# Editing an antibody Fv against an archaeal AsnC/Lrp protein

The target was an AsnC/Lrp ligand binding domain-containing transcription regulator from Archaea.

Target sequence: MPAAIVLVSCDVGKEDSVADELCSMQGVENVAIVYGAYDLVVKLSAETLEGLEGLIIRKLRMLPGIRTTVTLMVSRECPVR

Starting Fv, numbered sequentially along each chain: VH: QVQLQQPGAELVKPGTSMKLSCKASGYTFTYANMHWVKQRPGQGLEWIGMIYDGTGRTKYNENFKSKATLTVDKSSSTAYMQFSSLTSEDSAVYYCVRMEKSEENPFYFVWYWGQGTTLTVSS VL: DIVLTQSPASLAVSLGQRATISCRASESLSSGGDDDLHWYQQKPGQPPKLLIFRGDELESGIPVRFSGSGSRTDFTLTINPVEADDVATYYCHQNFLTPETFGSGTKLEIK

Structure prediction before any mutation:
């Protein structure tokens, strides 16, 4: 399936509310709350590239409390055990 | 599997407050959310709102903001909906509905419905 | 709020024939490659039962004679062939935006 990794910076104090929305969003495989330059690392997937783009632009980026995002489209994955 | 236990029926007088319960079992309570749905006799379905199990944050249908308050008690695995002041218009069946990610495919959600509580508001 | 307009309000179909139920959304429900529209069956005294999710996905344990089609704003539930056990009210549901909303329902009867 097409996939992306999105790095998310939140407005101060909005990390939990953004995480709640992302954890309840269809197409979101994983949400990690992290320390560092970003607050959240999100893995998304969809059945098509058009669907993946729509999920990012129309759902993720529209969440209140997000300050900035960086989208990294997955080219291929190396399976691990 | 997730099971939701609701009281079958409640009879109350107008003007009172009341709290409906929804007890969940067979699950990980901290990774899901609980929704509440109203259905008047012979009528369709209305979404009341939802609560996130982990944070206790809520979202409400604007039509119910002044009527209902949603809470969770993690220690008893129970979600509650409290009414502020009951009228005959509140007589309905109230369902709790739990939404969780599928274990088989995290792209999908699974919805578990309670059996509903029939609330009758009568003098 | 997203309005779901269901038609018809009631439908009488002979056993073995095809039933079709329409749901139209006031705005697009496309999300993540599929549509955030779902179909439920409800019999008296029971909670709604999920039949079809995300527009066209058949729920586990639901007979293949139920199918969903359409996209974006226009959706159809098809029951083919109709059996006696299908007498119920059918609702469409969207969870694309809060508040979540339901169609007004379609009562299916056998004639």
């Amino acid at each position: 399936m097409p996939a992306a990794i999105v790095l998310v910076s939140c407005d101060v104090g909005k990390e939990d509310s953004v995480a709640d929305e992302l954890c309840s969003m269809q197409g979101v495989e994983n949400v990690a709350i992290v320390y560092g330059a970003y607050d959240l690392v999100v893995k998304l997937s969809a059945e098509t590239l058009e669907g993946l783009e729509g999920l990012i632009i129309r759902k993720l980026r529209m969440l209140p409390g997000i300050r900035t995002t960086v989208t990294l489209m997955v080219s291929r994955e190396c399976p691990v055990r | 599997q997730v099971q939701l236990q609701q009281p079958g029926a409640e009879l109350v007088k107008p003007g009172t407050s009341m709290k409906l319960s929804c007890k969940a079992s067979g699950y990980t309570f901290t990774y899901a959310n609980m929704h509440w749905v109203k259905q008047r006799p012979g009528q369709g379905l209305e979404w009341i709102g939802m609560i996130y199990d982990g944070t206790g944050r809520t979202k409400y249908n604007e039509n119910f903001k002044s009527k209902a308050t949603l809470t969770v008690d993690k220690s008893s695995s129970t979600a509650y909906m409290q009414f502020s002041s009951l009228t005959s218009e509140d007589s309905a069946v109230y369902y709790c509905v739990r939404m969780e990610k599928s274990e088989e495919n995290p792209f999908y959600f699974v919805w578990y419905w309670g059996q509903g509580t029939t609330l009758t508001v009568s003098s | 709020d997203i309005v779901l307009t269901q038609s018809p309000a009631s439908l009488a179909v002979s056993l073995g024939q095809r039933a079709t139920i329409s749901c139209r959304a006031s705005e697009s429900l496309s999300s993540g490659g599929d549509d955030d529209l779902h179909w439920y069956q409800q019999k008296p005294g029971q909670p709604p039962k999920l039949l079809i999710f995300r527009g066209d996905e058949l729920e586990s344990g639901i007979p293949v004679r139920f199918s969903g089609s359409g996209s974006r704003t226009d959706f159809t539930l098809t029951i083919n062939p109709v059996e006696a056990d299908d007498v119920a009210t059918y609702y469409c549901h969207q969870n694309f935006l809060t508040p979540e909303t339901f169609g007004s329902g379609t009562k299916l009867e056998i004639k």

The structures and binding outcomes described here were all computed, not measured.

1. The first variant, H:Y52F, left predicted binding about the same. (H: and L: mark the antibody's heavy and light chains; unprefixed residues are the target's.) In CDR-H2, the tyrosine had rested against D20 and hydrogen-bonded to E21. Phenylalanine kept only the D20 contact, suggesting that the hydroxyl was dispensable. The starting design remained the running best.

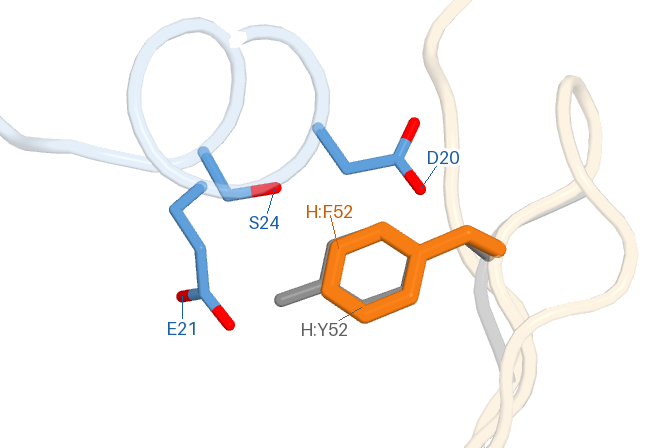
H:Y52F beside D20, E21 and S24, with the old side chain in gray, the new one in orange and target residues in blue. Throughout, dashed lines are the polar contacts of just the one model drawn; the description keeps to bonds found in a majority of the models.

2. Combining L:D34E, L:R54W and L:F96W made little difference to the score. L:E34 shed the aspartate's unfavorable proximity to E47, L:W54 added a hydrogen bond to the existing Q26 contact, and L:S31 settled against K59. L:W96 still lay against R58 and K59 but lost a backbone hydrogen bond. Gains and losses may have cancelled, and none of these edits was kept.

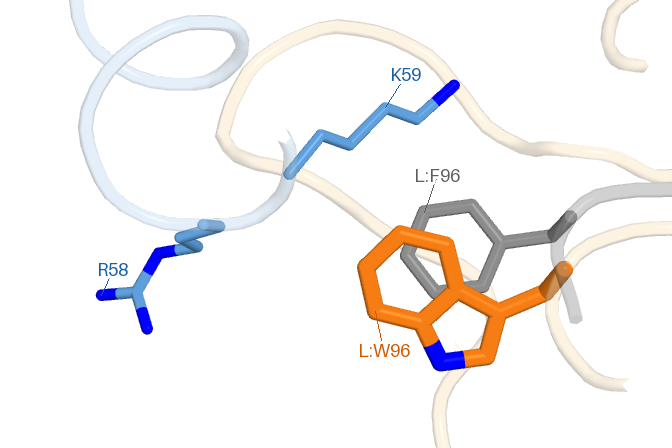
L:F96W with R58 and K59.

3. With H:Y52R and L:G32R, predicted binding was weaker. Arginines replaced the ring over D20 and a CDR-L1 glycine that grazed G51. The complex could not be placed reliably, so neither edit could be singled out.

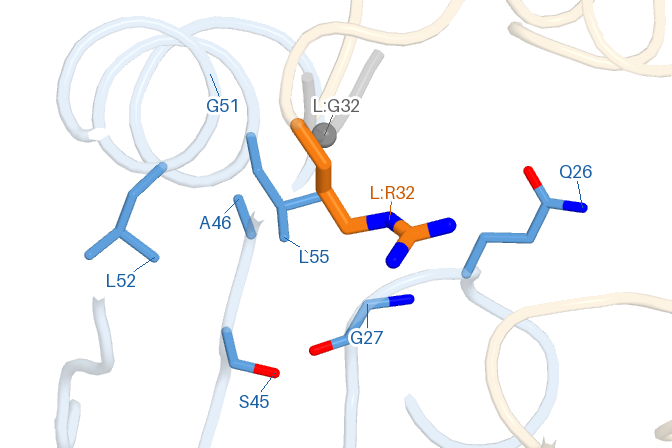
L:G32R near G51, L52 and L55.

4. H:Y52R, H:K59H and L:G33A together were inferior by the score. H:K59 had formed a salt bridge with E21, which a shorter, mostly neutral histidine would struggle to keep, while L:G33 had only brushed G51. No dependable binding geometry emerged to test that explanation.

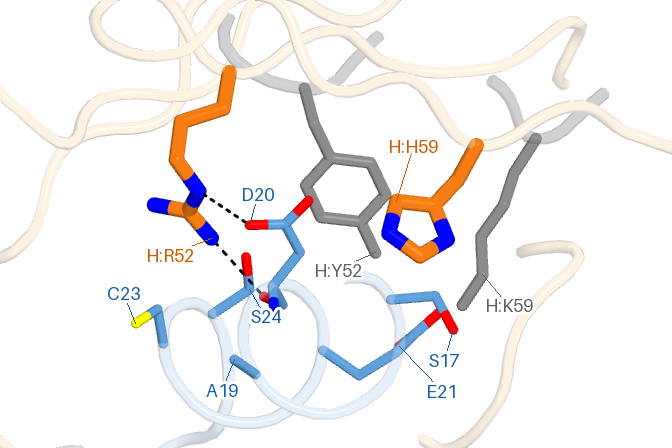
H:Y52R and H:K59H near S17, D20 and E21.

5. Predicted binding weakened with H:N33T, H:Y52R and L:F96E. The original residues had supplied hydrogen bonds to S24 and E21, plus rings against D20, R58 and K59. Both new charges looked complementary to their target neighbors, yet the pose was uncertain. Matching charges was evidently not enough in this combination.

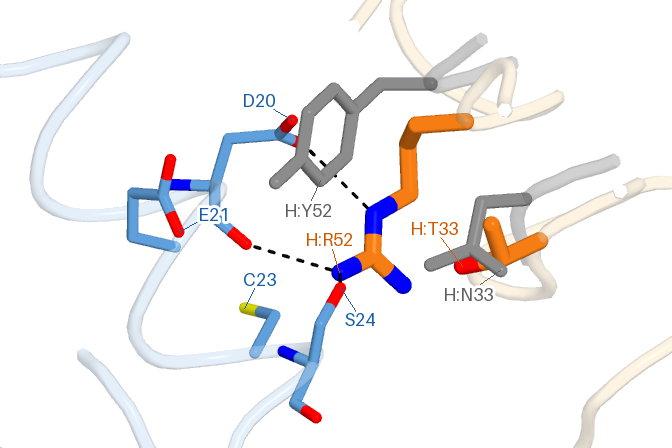
H:Y52R and H:N33T with D20, E21, C23 and S24.

6. The variant carrying H:Y108K, L:G32S and L:D34E was inferior by the score. It removed the CDR-H3 tyrosine that hydrogen-bonded to E47 and altered two CDR-L1 residues near G51 and E47. Lysine could in principle pair with E47, but the model was too uncertain to show this.

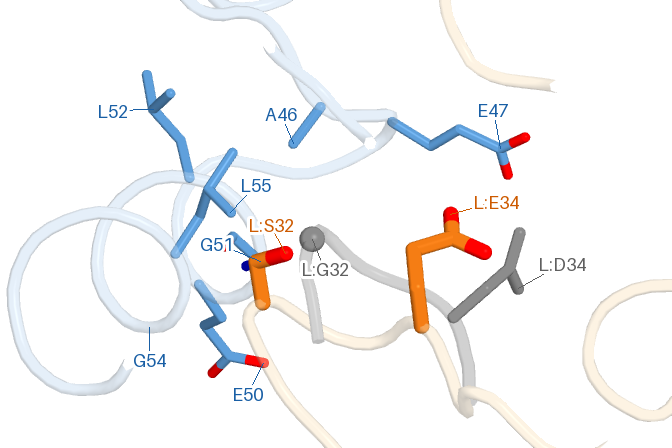
L:G32S and L:D34E near E47 and G51, with the variant overlaid on the earlier design's pose.

7. On its own, H:R57L gave weaker predicted binding. The CDR-H2 arginine had leaned on S17 and formed a salt bridge with D20. Although the new pose was unreliable, leucine cannot make that bridge and is probably a poor partner for this acidic stretch of helix.

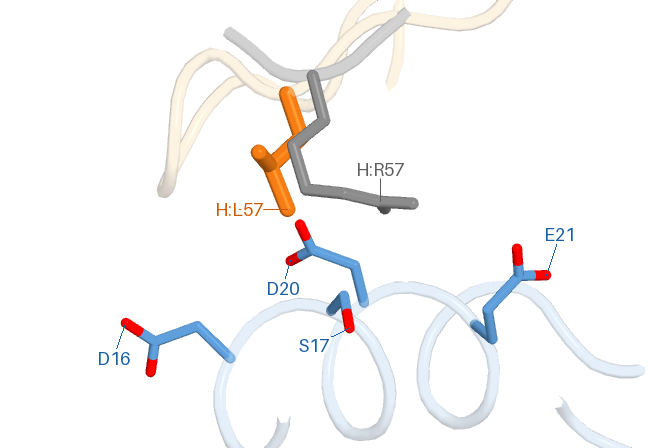
H:R57L with D16, S17, D20 and E21.

8. Together, H:Y52D, H:F109T and L:S31Q weakened predicted binding. H:F109 had covered S24, M25 and Q26, whereas L:S31 had just skimmed L55 and K59. Removing two rings and introducing an acid near D20 and E21 were plausible costs, but no clear pose confirmed either.

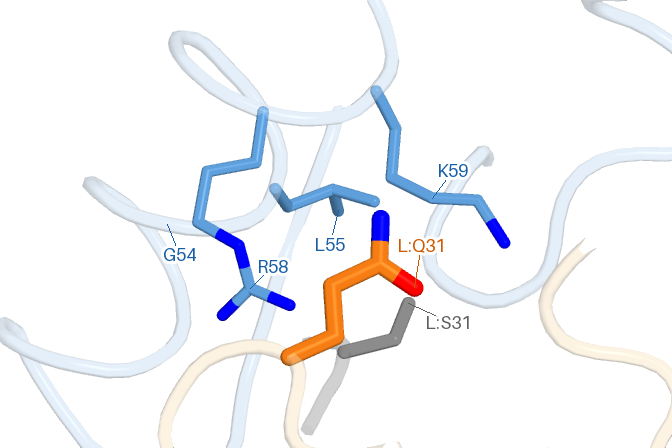
L:S31Q near L55 and K59, with the variant overlaid on the earlier design's pose.

9. The score was essentially unchanged by L:F96Y, which was not kept. In CDR-L3, phenylalanine had pressed against R58 and K59 and made a backbone hydrogen bond to K59; tyrosine made only glancing contact. The like-charge encounter between L:D34 and E47 also disappeared. Either that offset the loss, or the ring contributed little.

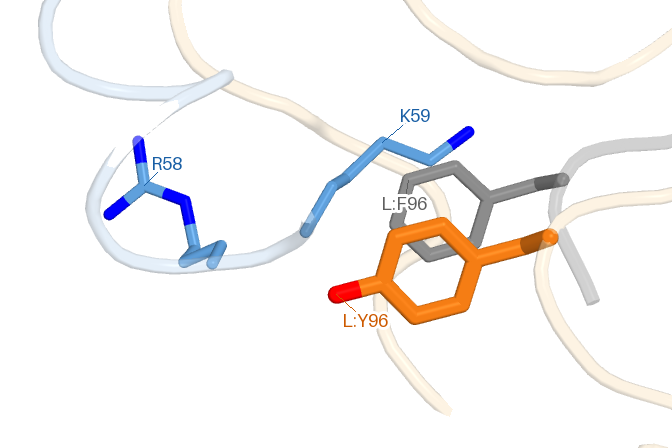
L:F96Y with R58 and K59.

10. Pairing H:Y52M with H:Y108F proved inferior by the score, and the pose was unresolved. The edits removed the groups that hydrogen-bonded to E21 and E47. Since variant 1 had tolerated losing the first, the likelier costs were the missing ring at H:52, the missing hydroxyl at H:108, or both.

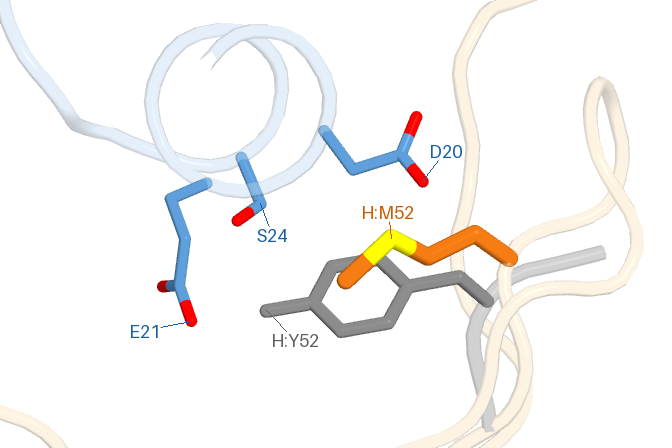
H:Y52M with D20, E21 and S24.

11. Predicted binding was weaker for H:Y52K, H:R57N and H:F107M. These edits took away both the ring and a salt bridge at D20, and replaced a CDR-H3 phenylalanine lying against G27, S45 and A46. Without a trustworthy pose, their individual effects stayed hidden.

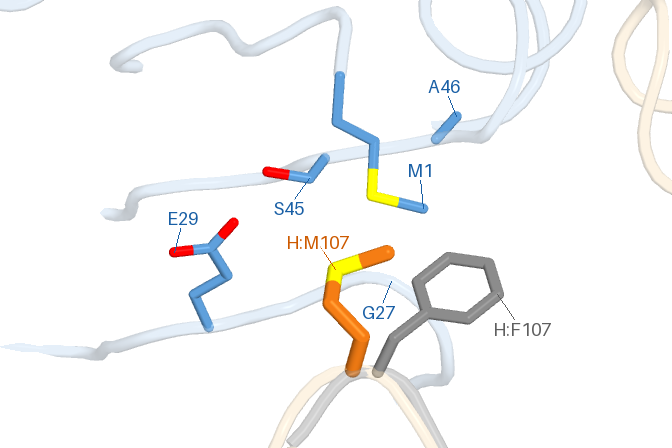
H:F107M with M1, G27, E29, S45 and A46.

12. The single edit L:G32K was inferior by the score. Glycine's faint contact with G51 did not explain this, and the variant had no well-defined pose. Perhaps the loop needed glycine's flexibility or small size, which would also fit the arginine and serine tried there.

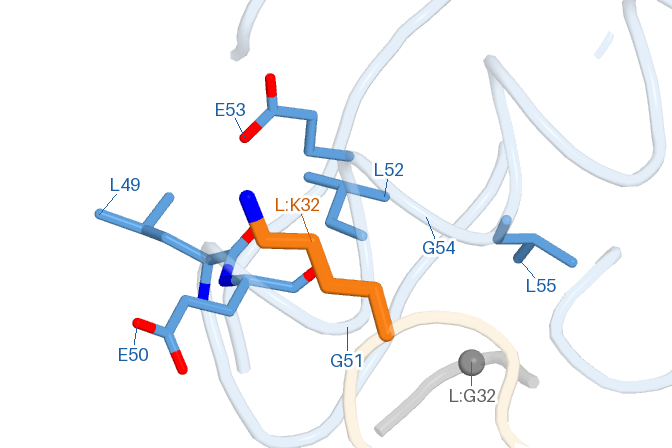
L:G32K near E50, G51 and L55, with the variant overlaid on the earlier design's pose.

13. With H:F107M alone, predicted binding was stronger, and this variant became the running best. Methionine retained the contacts with G27 and S45, gave up A46, and reached M1 and E29. Its backbone also hydrogen-bonded to that of G27, so the flexible side chain may have let the loop sit closer. The same edit had been in variant 11, which pointed to the two CDR-H2 edits as the trouble there.

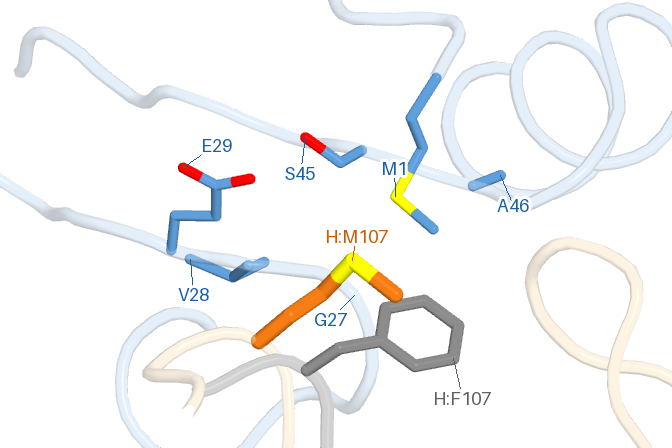
H:F107M with M1, G27, V28, E29, S45 and A46.

14. Adding H:G54R and L:F96T was superior by the score, and both were carried forward. Where glycine had made no lasting contact, H:R54 formed salt bridges with D16 and D20 and a hydrogen bond to the D16 backbone. H:T55 also came to rest on D16, while L:T96 lost the ring's contact with K59. The arginine's fit to the acidic helix was the likelier source of the gain, though neither edit was tested alone.

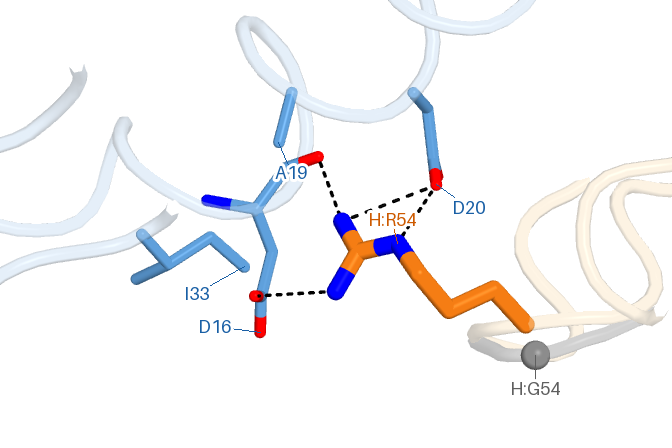
H:G54R with D16, A19, D20 and I33.

15. Predicted binding was much weaker after H:Y52G. Glycine removed the whole side chain that had met D20 and E21, and the complex no longer had a reliable pose. Set beside the harmless phenylalanine swap, this suggested that the ring was what mattered, although glycine might also have loosened the loop.

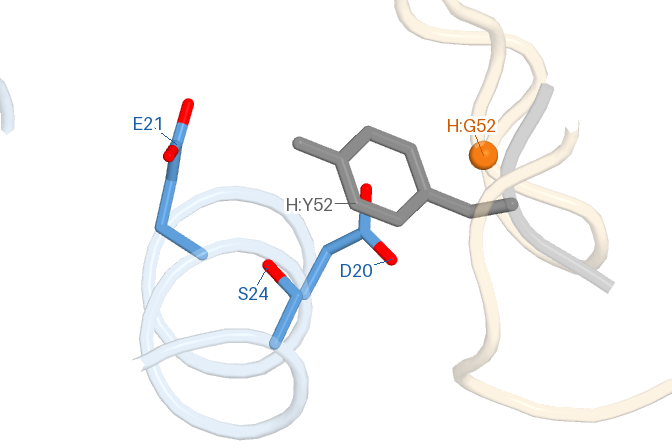
H:Y52G with D20, E21 and S24.

16. H:R57S with L:R54H came out inferior by the score. Serine lost the S17 contact and the D20 salt bridge, and H:T55 slipped off D16. In CDR-L2, histidine turned a marginal Q26 contact into packing and a hydrogen bond. That apparently could not make up for the missing H:R57, consistent with variant 7.

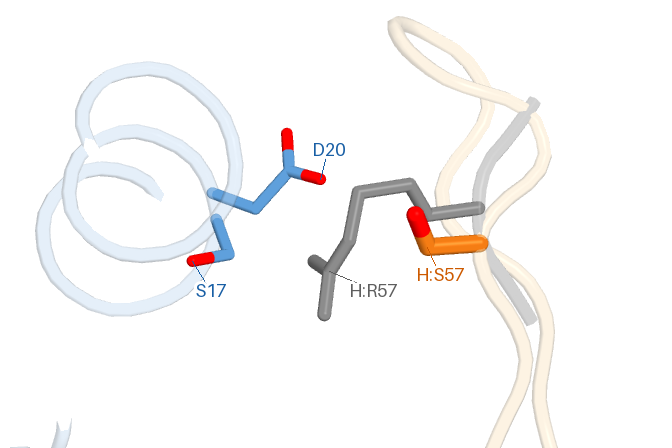
H:R57S with S17 and D20.

17. The combination of H:Y52R, H:K59R and H:M99W had far weaker predicted binding. It replaced the ring at D20, the lysine paired with E21 and the methionine against S24. Crowding along the helix was possible, but the pose was too doubtful to say. Like every variant lacking an aromatic residue at H:52, it fell short.

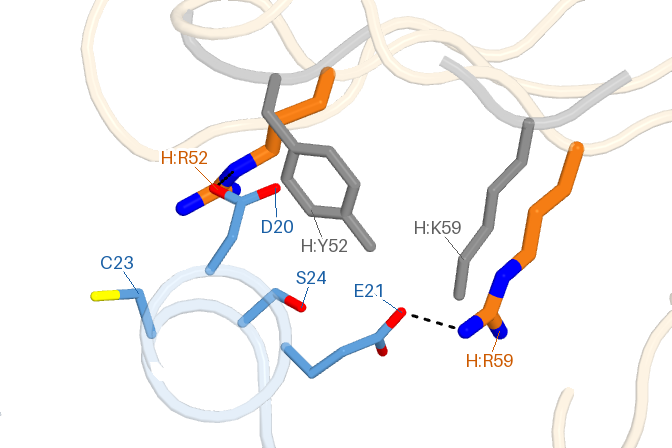
H:Y52R and H:K59R with D20, E21, C23 and S24.

18. H:Y52F, H:M99R and H:K101R gave stronger predicted binding and a new running best. H:F52 stayed on D20 without the E21 hydrogen bond, H:R99 lost methionine's contact with S24, and H:Y31 left C23. Whereas H:K101 had hydrogen-bonded only to the backbone of V28, H:R101 reached the backbones of C23, M25 and V28. Arginine's branched tip suits the carbonyls exposed at a helix end, making this the most plausible contributor, though it was never isolated.

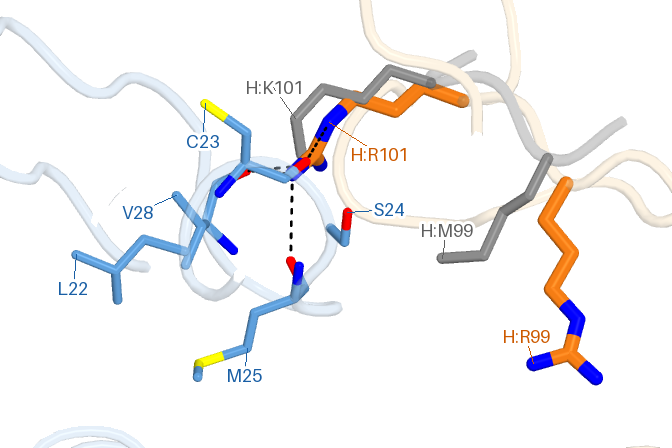
H:K101R and H:M99R with C23, S24, M25 and V28.

The best design overall was variant 18, carrying H:Y52F, H:G54R, H:M99R, H:K101R, H:F107M and L:F96T. Its predicted binding was far stronger than the starting design's, and its modelled interface was moderately confident.

Final Fv: VH: QVQLQQPGAELVKPGTSMKLSCKASGYTFTYANMHWVKQRPGQGLEWIGMIFDRTGRTKYNENFKSKATLTVDKSSSTAYMQFSSLTSEDSAVYYCVRRERSEENPMYFVWYWGQGTTLTVSS VL: DIVLTQSPASLAVSLGQRATISCRASESLSSGGDDDLHWYQQKPGQPPKLLIFRGDELESGIPVRFSGSGSRTDFTLTINPVEADDVATYYCHQNTLTPETFGSGTKLEIK

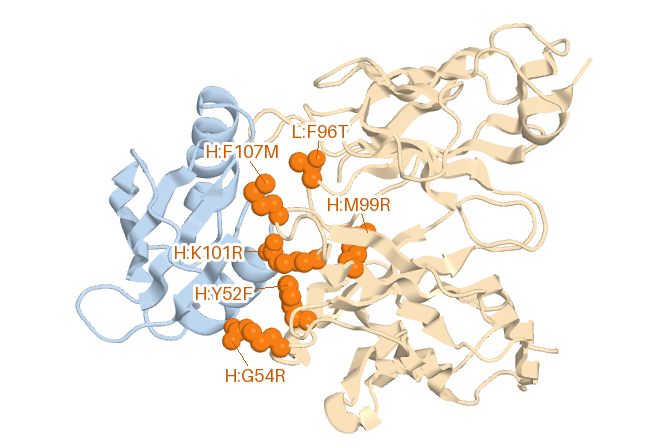
The final complex, with the target in pale blue, the binder in pale orange and side chains that differ from the start as orange spheres.

The predictions favored a binder that met the acidic helix with positive charge around an aromatic ring. That meant arginines at H:54 and H:57 for D16 and D20, lysine at H:59 for E21, and phenylalanine or tyrosine at H:52 against D20. H:T55 and H:N33 added hydrogen bonds to D20 and S24.

At the end of that helix and along the following loop, the favored partners were arginine at H:101 for the backbone and methionine at H:107 against M1, G27 and S45. H:Y108 and H:F109 covered Q26, with the tyrosine also bonding to E47, although neither was edited alone. The light chain held K59 through L:S31 and L:D36, and a ring at L:96 appeared optional.

The predictions argued against removing the ring at H:52, even for a positive charge, giving up the arginine at H:57, or putting a long basic side chain in place of L:G32.